Side-chain substitutions in a minibinder against a DUF2634 protein

The target was a DUF2634 domain-containing protein from Bacillota, and the sequence used may represent a single domain of it. Its site combined a helical surface with neighbouring loops, and the binder was a three-helix protein of 69 residues.

Target sequence: MIDYKIESGDLVRKGLRDLQMVEGIGSKKQSMLIRLIVERGSFIYDEGLGSRLKLLYREKPSRVPAMADVYVREALEPEEDILIERVEVQWLDKKKILILVYFTWSEIQDRLEVII

Starting binder: MSEEEKKKIIMELALAAALFDEVGYKGLAFIAMEMRQKLANGEDFTEEEMQRYFRLMHIYRRKARKLAQ

Predicted starting complex, target first:
């Protein structure tokens, strides 16, 4: 709850407050995206934030699906209100890994796609 | 501000700072983390700090949307 005096910019503050305070699947997917694209250990202020997904490029191909599942669940653990249903891996043009995270949030089922 | 609201803002600032750091906005990352720490210490934002928070969130959301494309 944000309590600003109303003199000028009240409409802007109300609009920004509503946007910031409204939870939705898009905001959840944005939070998940950040946790998957930031390299775990690289953020000096919180070294546990992020993922180890880039290690998949050094992993044995047969192990990649299993390790992707492990790394995604590790990165998303702080998102307490989601249920990860499954994690799939696709190779794009033989050089990029596409991660597909199927999840449920507030009984809504959706998919997040991330290129690492 | 309620404790639930502080918890959400603390988490959002950490995510914003992590993204800022990742894309090279080191100054914004530092500011976001300092503001996060202030709330984590039990303090409240001043009016000026609330305006700064909204500016940081605007930048964060725009950048995050571009990365999702």

The helical part of the site included target Q30, S31, I34 and R35, while the loops presented target F43, Y45 and L49. All structures and binding effects described here were computed rather than measured. Each trial was made from, and compared with, the best design so far, called the parent. Residues belong to the binder unless marked as the target's.

1. The substitution F54E put a negative charge in helix 3, replacing a ring that rested on target L16. Predicted binding was essentially unchanged. The glutamate found no lasting partner and the binder shifted on the target, so the ring's contact had probably contributed little.

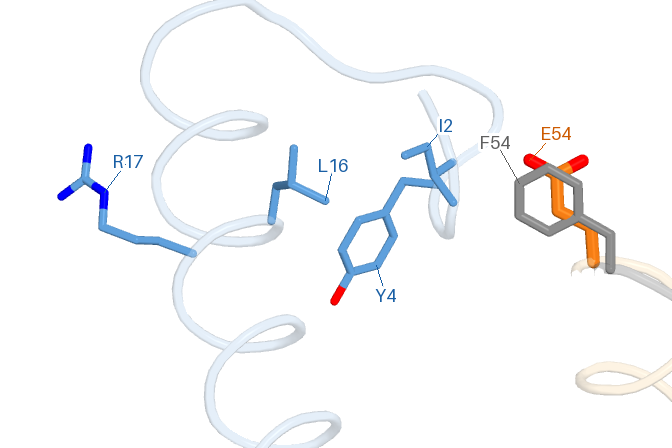
F54E is shown near target L16 and R17, with the old side chain in gray, the new one in orange and target residues in blue. Only one of the repeated predictions is pictured each time, with dashes for its possible hydrogen bonds; only those that persist from model to model count as bonds in the text.

2. F54L exchanged the same ring, beside target L16, for a smaller hydrophobic group. This left predicted binding about level, and F54 was retained. Leucine only grazed target L16 and L19, again suggesting that close packing here was dispensable.

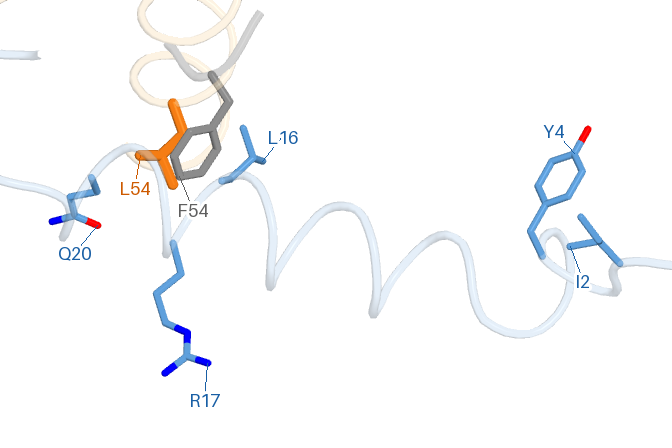
F54L is shown with target Y4, L16, R17 and Q20.

3. In helix 1, E22Y replaced a glutamate that lay just within reach of target I37, V38 and S42. Predicted binding improved greatly, and the variant became the parent. The binder settled into a different position, with tyrosine against target I37 and V38. A broad ring presumably covered these hydrophobic side chains better than a carboxylate, which is costly to remove from water.

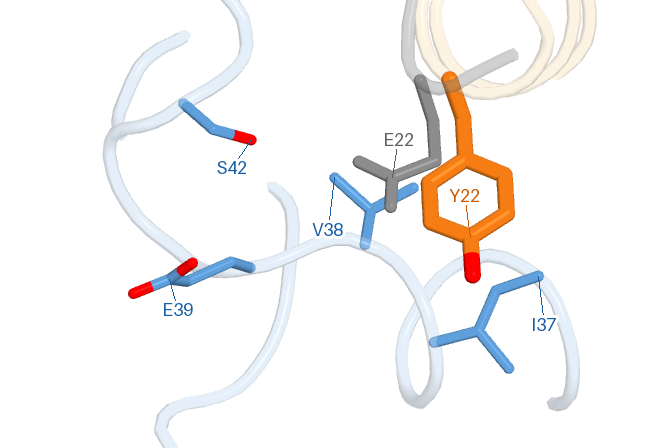
E22Y is shown with target I37, V38, E39 and S42.

4. L15E and F54R together introduced charges where L15 had lain against target S31, I34 and R35, and F54 against target V12, L16 and L19. Predicted binding was sharply reduced, and neither substitution was kept. The binder could no longer be placed reliably on the target. Lost hydrophobic packing was a plausible cause, but this trial could not apportion it between the positions.

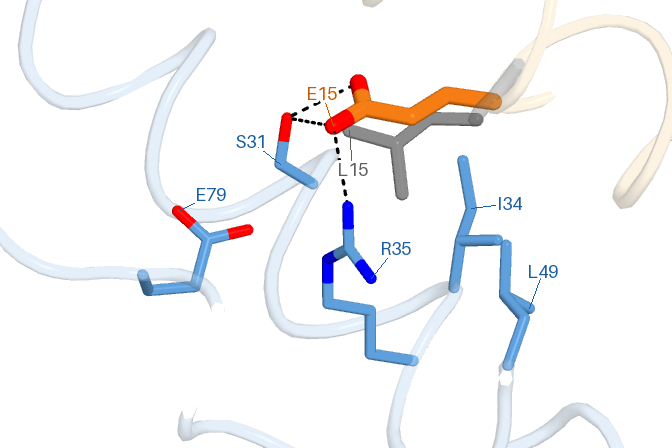
L15E is shown with target S31, I34, R35 and E79.

5. E12K reversed the charge of a helix 1 residue that brushed target S27 and S31. The substitution improved predicted binding and was carried forward. Lysine formed a hydrogen bond to target S27, probably helped by a long, flexible side chain that could bring its amino group to the serine.

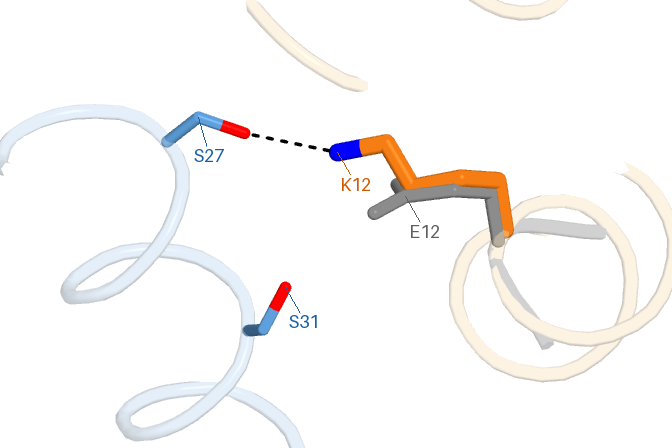
E12K is shown with target S27 and S31.

6. I9M altered a helix 1 contact with target L19, while Q51I replaced a helix 3 glutamine that had no consistent partner. Predicted binding was about the same, so the parent stood. Methionine still met target L19, and isoleucine reached target L11. An added hydrophobic contact thus did not guarantee a gain.

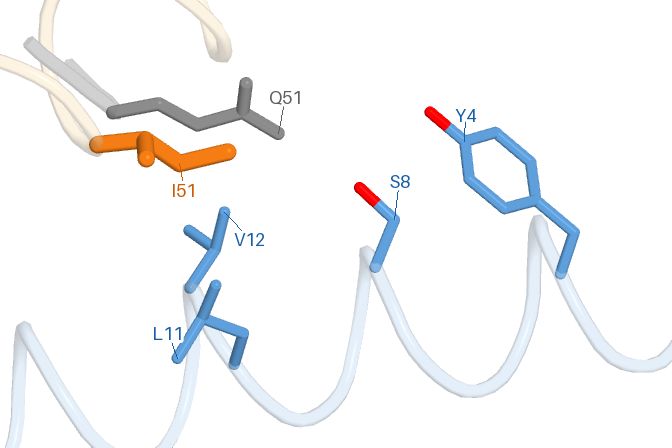
Q51I is shown with target Y4, S8, L11 and V12.

7. K8R in helix 1 was combined with F54E. In this parent, K8 skimmed target M21, and F54 lay against target L11, V12 and G15. There was no appreciable change in predicted binding, and the pair was set aside. Neither new residue held a steady contact, suggesting that both positions were peripheral.

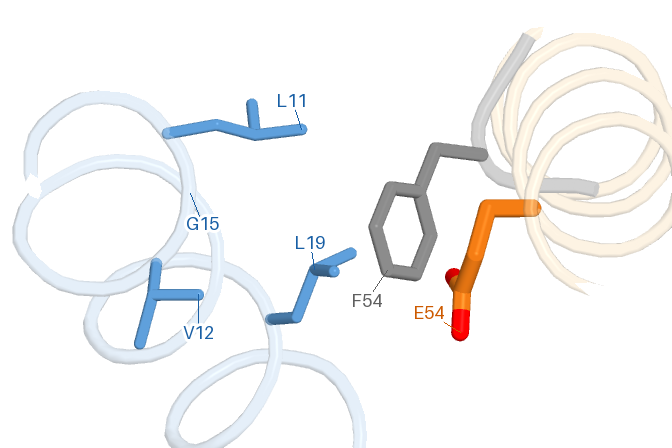
F54E is shown with target L11, V12, G15 and L19.

8. F54Y added a hydroxyl to the ring that touched target L11, V12 and G15. Predicted binding was effectively unchanged, and phenylalanine stayed. Tyrosine did not maintain those contacts, which fitted the indifference of this position to glutamate and leucine.

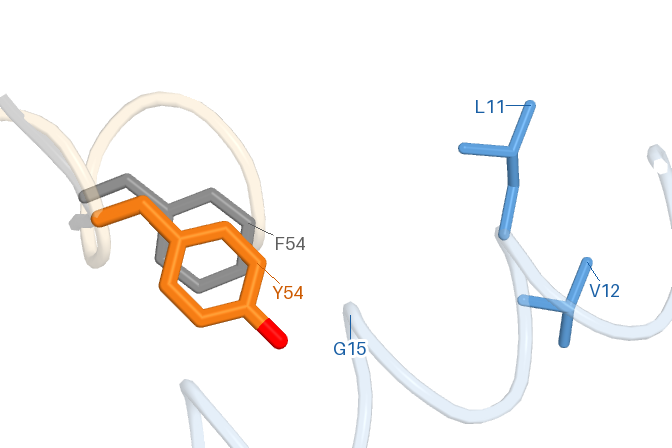
F54Y is shown with target L11, V12 and G15.

9. L19V shortened a helix 1 side chain that pressed on target I34. A large reduction in predicted binding followed, and leucine was kept. Valine still reached target I34, but the binder moved: Y22 lost target I37 and V38, and Y60 lost target I34. New contacts of F30 with target Y45 and L67 with target I37 did not compensate. Leucine's length may have set the spacing that other contacts required.

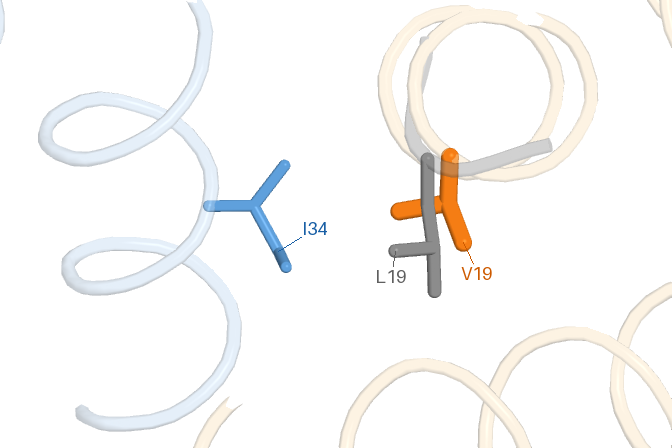
L19V is shown with target I34.

10. I9V trimmed the residue adjoining target L19, and Y22R replaced the ring covering target I37 and V38. Together they left predicted binding much as it was, and neither was adopted. Valine lost its contact, whereas arginine lay across target I37 and V38 and donated a hydrogen bond to the backbone of the former. Its hydrocarbon stem apparently could stand in for the ring.

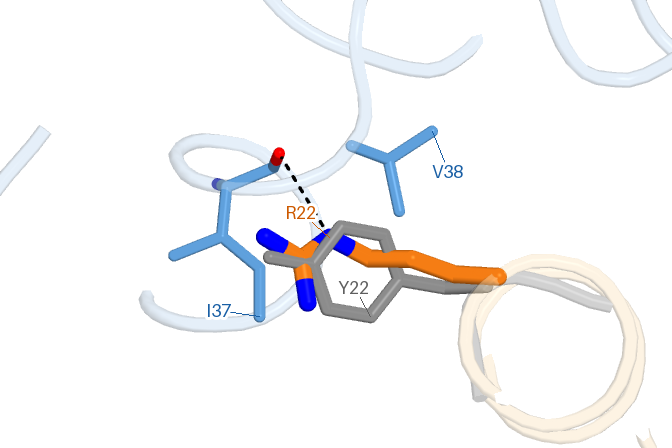
Y22R is shown with target I37 and V38.

11. A17L enlarged a helix 1 alanine seated against target F43. Predicted binding was greatly reduced, so the parent was retained. Leucine met target Y45 instead, and the displaced binder lost the contacts of Y22 with target V38 and M33 with target F43. There was probably room for little more than a methyl group in the original arrangement.

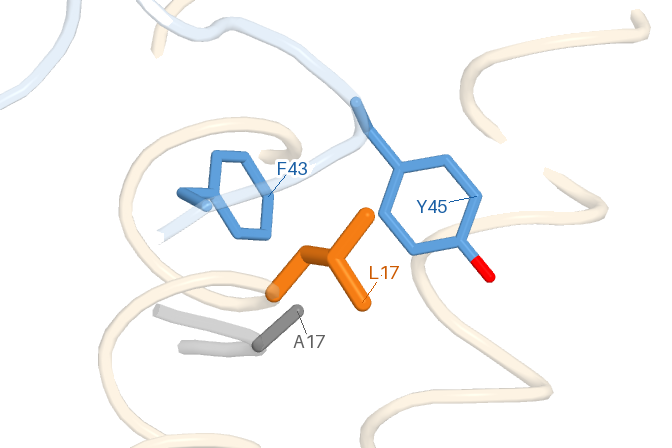
A17L is shown with target F43 and Y45.

12. In helix 2, F30Y modified a ring in glancing contact with target Y45. Predicted binding remained similar, and the substitution was not kept. Tyrosine made the same marginal contact, its hydroxyl apparently adding nothing useful.

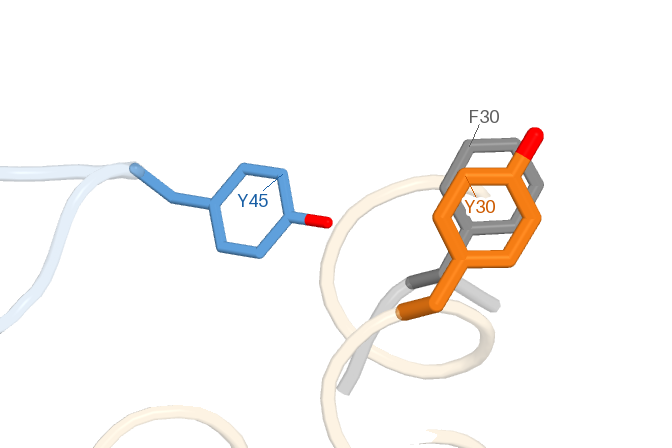
F30Y is shown with target Y45.

13. A64K placed a long, charged side chain in helix 3, where alanine abutted target Q30. This reduced predicted binding severely and was rejected. No dependable arrangement of the complex emerged, so the lysine's contacts were unknown. Crowding at a point of close approach was one reasonable explanation.

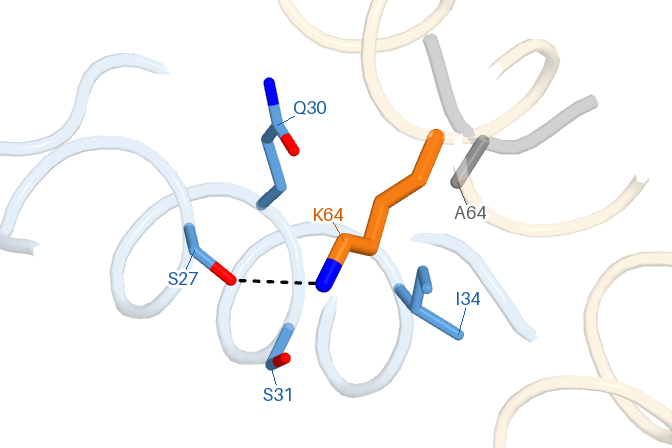
A64K is shown with target S27, Q30, S31 and I34.

14. M33G removed a helix 2 side chain spanning target F43 and Y45. Predicted binding was much reduced, and methionine stayed. Glycine scarcely reached target Y45, the binder shifted, and D21 left target F43, although R36 came against target Y45. The loss probably reflected poorer coverage of the aromatic rings, perhaps compounded by glycine's tendency to destabilize helices.

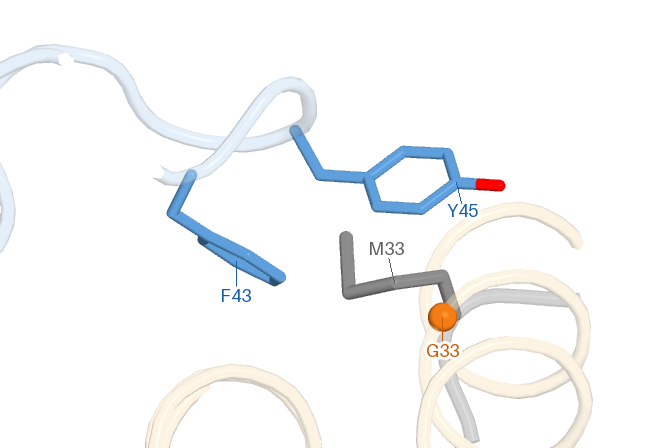
M33G is shown with target F43 and Y45.

15. A18L added bulk in helix 1, where alanine fitted against target F43 and L49. The result was a steep reduction in predicted binding, and the variant was dropped. Leucine kept both partners and added target I34 and V38. Elsewhere, F30 met target Y45, L67 met target I37 and R36 formed a salt bridge with target D46, while K12 lost its hydrogen bond to target S27. These contacts alone did not explain the outcome, although leucine may have overfilled a tight space.

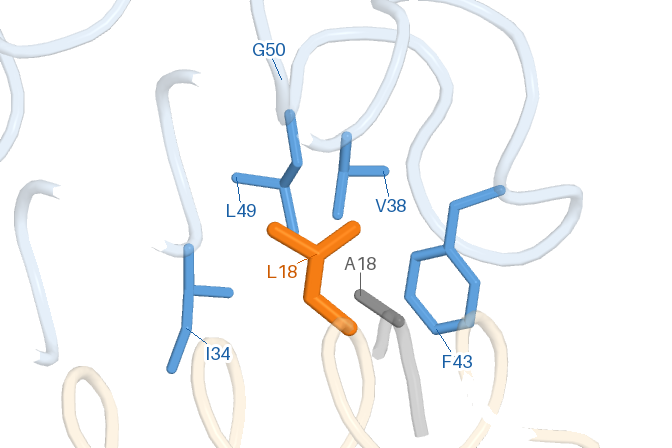
A18L is shown with target I34, V38, F43 and L49.

16. L15E was made alone, replacing the leucine nestled among target S31, I34 and R35. It reduced predicted binding greatly and was discarded. Glutamate touched and hydrogen-bonded to target S31 but gave up the other two partners and lay near the like charge of target E79; R55 also gained a contact with target L11. Lost packing and repulsion were the likely causes, and this substitution could have accounted for trial 4.

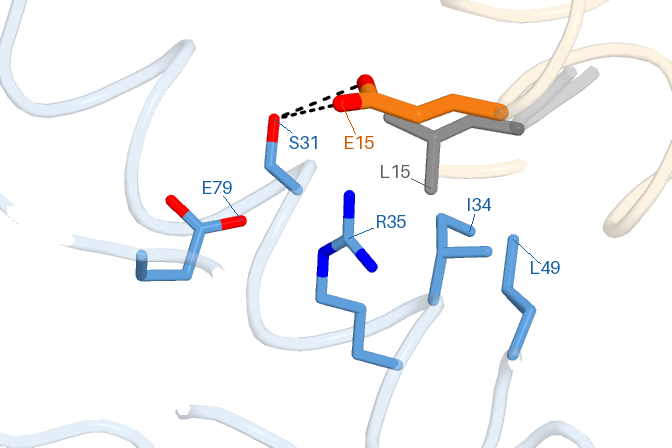
L15E is shown with target S31, I34, R35, L49 and E79.

17. K8R, also on its own, preserved the positive charge of a residue lightly touching target M21. Predicted binding was practically unchanged, leaving the parent in place. Arginine had no persistent contact, so the choice between these basic residues seemed unimportant.

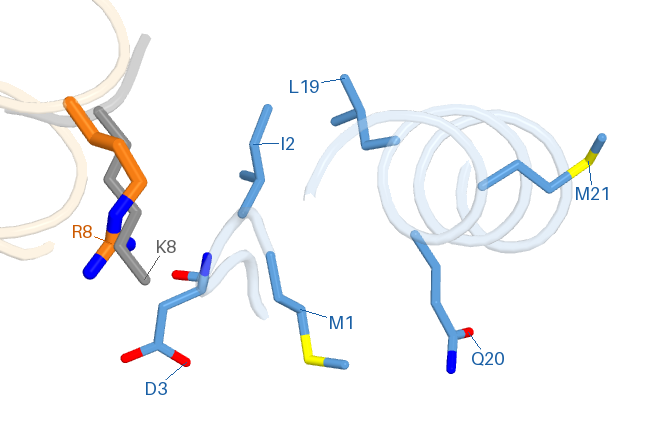
K8R is shown with target L19, Q20 and M21.

18. A14T in helix 1 accompanied F30K in helix 2. A14 had made faint contact with target F43 and L49, as had F30 with target Y45. Predicted binding improved, and both substitutions entered the parent. Threonine lightly touched target F43, D46 and L49, while lysine remained at the fringe of target Y45. Such slight contacts did not explain the gain, and neither substitution was tested alone.

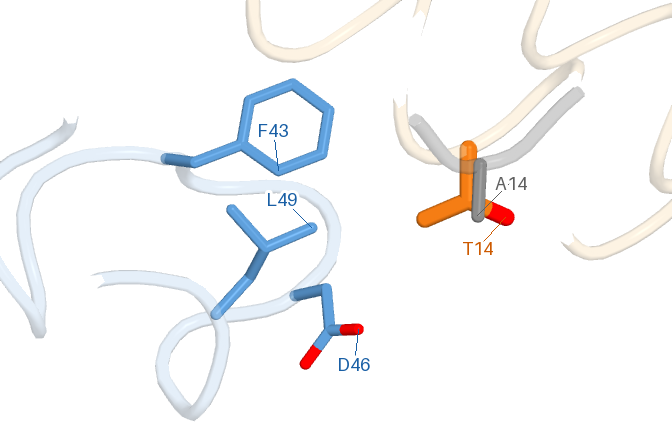
A14T is shown with target F43, D46 and L49.

19. R65S shortened a helix 3 residue that grazed target Q30. With predicted binding about equal to the parent's, arginine was retained. Serine grazed the same residue, suggesting that neither length nor charge mattered much here.

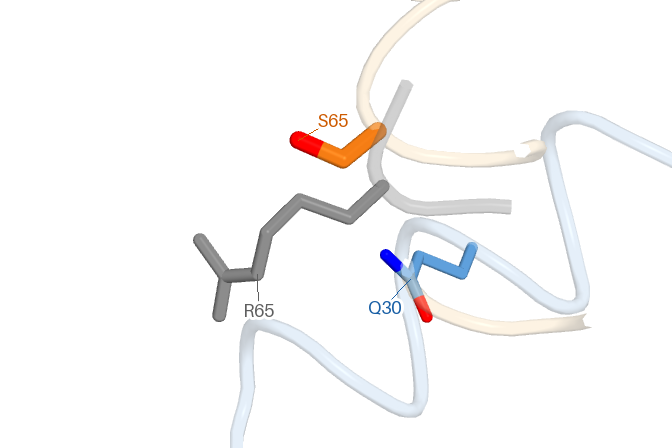
R65S is shown with target Q30.

The best design overall came from trial 18 and carried E12K, A14T, E22Y and F30K. Its predicted binding was greatly improved over the start, and its interface was modelled with confidence.

Final binder: MSEEEKKKIIMKLTLAAALFDYVGYKGLAKIAMEMRQKLANGEDFTEEEMQRYFRLMHIYRRKARKLAQ

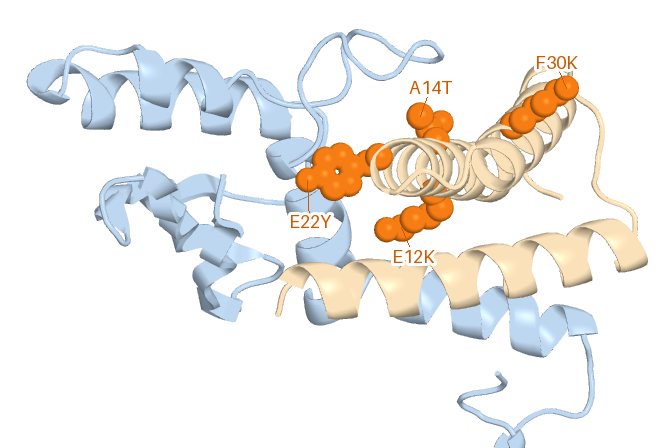
The final complex is shown with the target in pale blue, the binder in pale orange and side chains that differ from the start as orange spheres.

The predictions favored a closely fitted hydrophobic core: L15 against target S31, I34 and R35, L19 against target I34, and M33 across target F43 and Y45. They preferred small side chains at A17, facing target F43, at A18, facing target F43 and L49, and at A64, facing target Q30. Position 22 suited a side chain able to cover target I37 and V38, either tyrosine or, in a paired substitution, arginine. Position 12 suited lysine, which hydrogen-bonded to target S27 and S31 in the final model. T14 and K30 were favored as a pair, while positions 8, 54 and 65 tolerated every single substitution tried. On these predictions, the changes to avoid were added bulk at 17, 18 or 64, shortening at 19 or 33, and glutamate at 12, 15 or 22.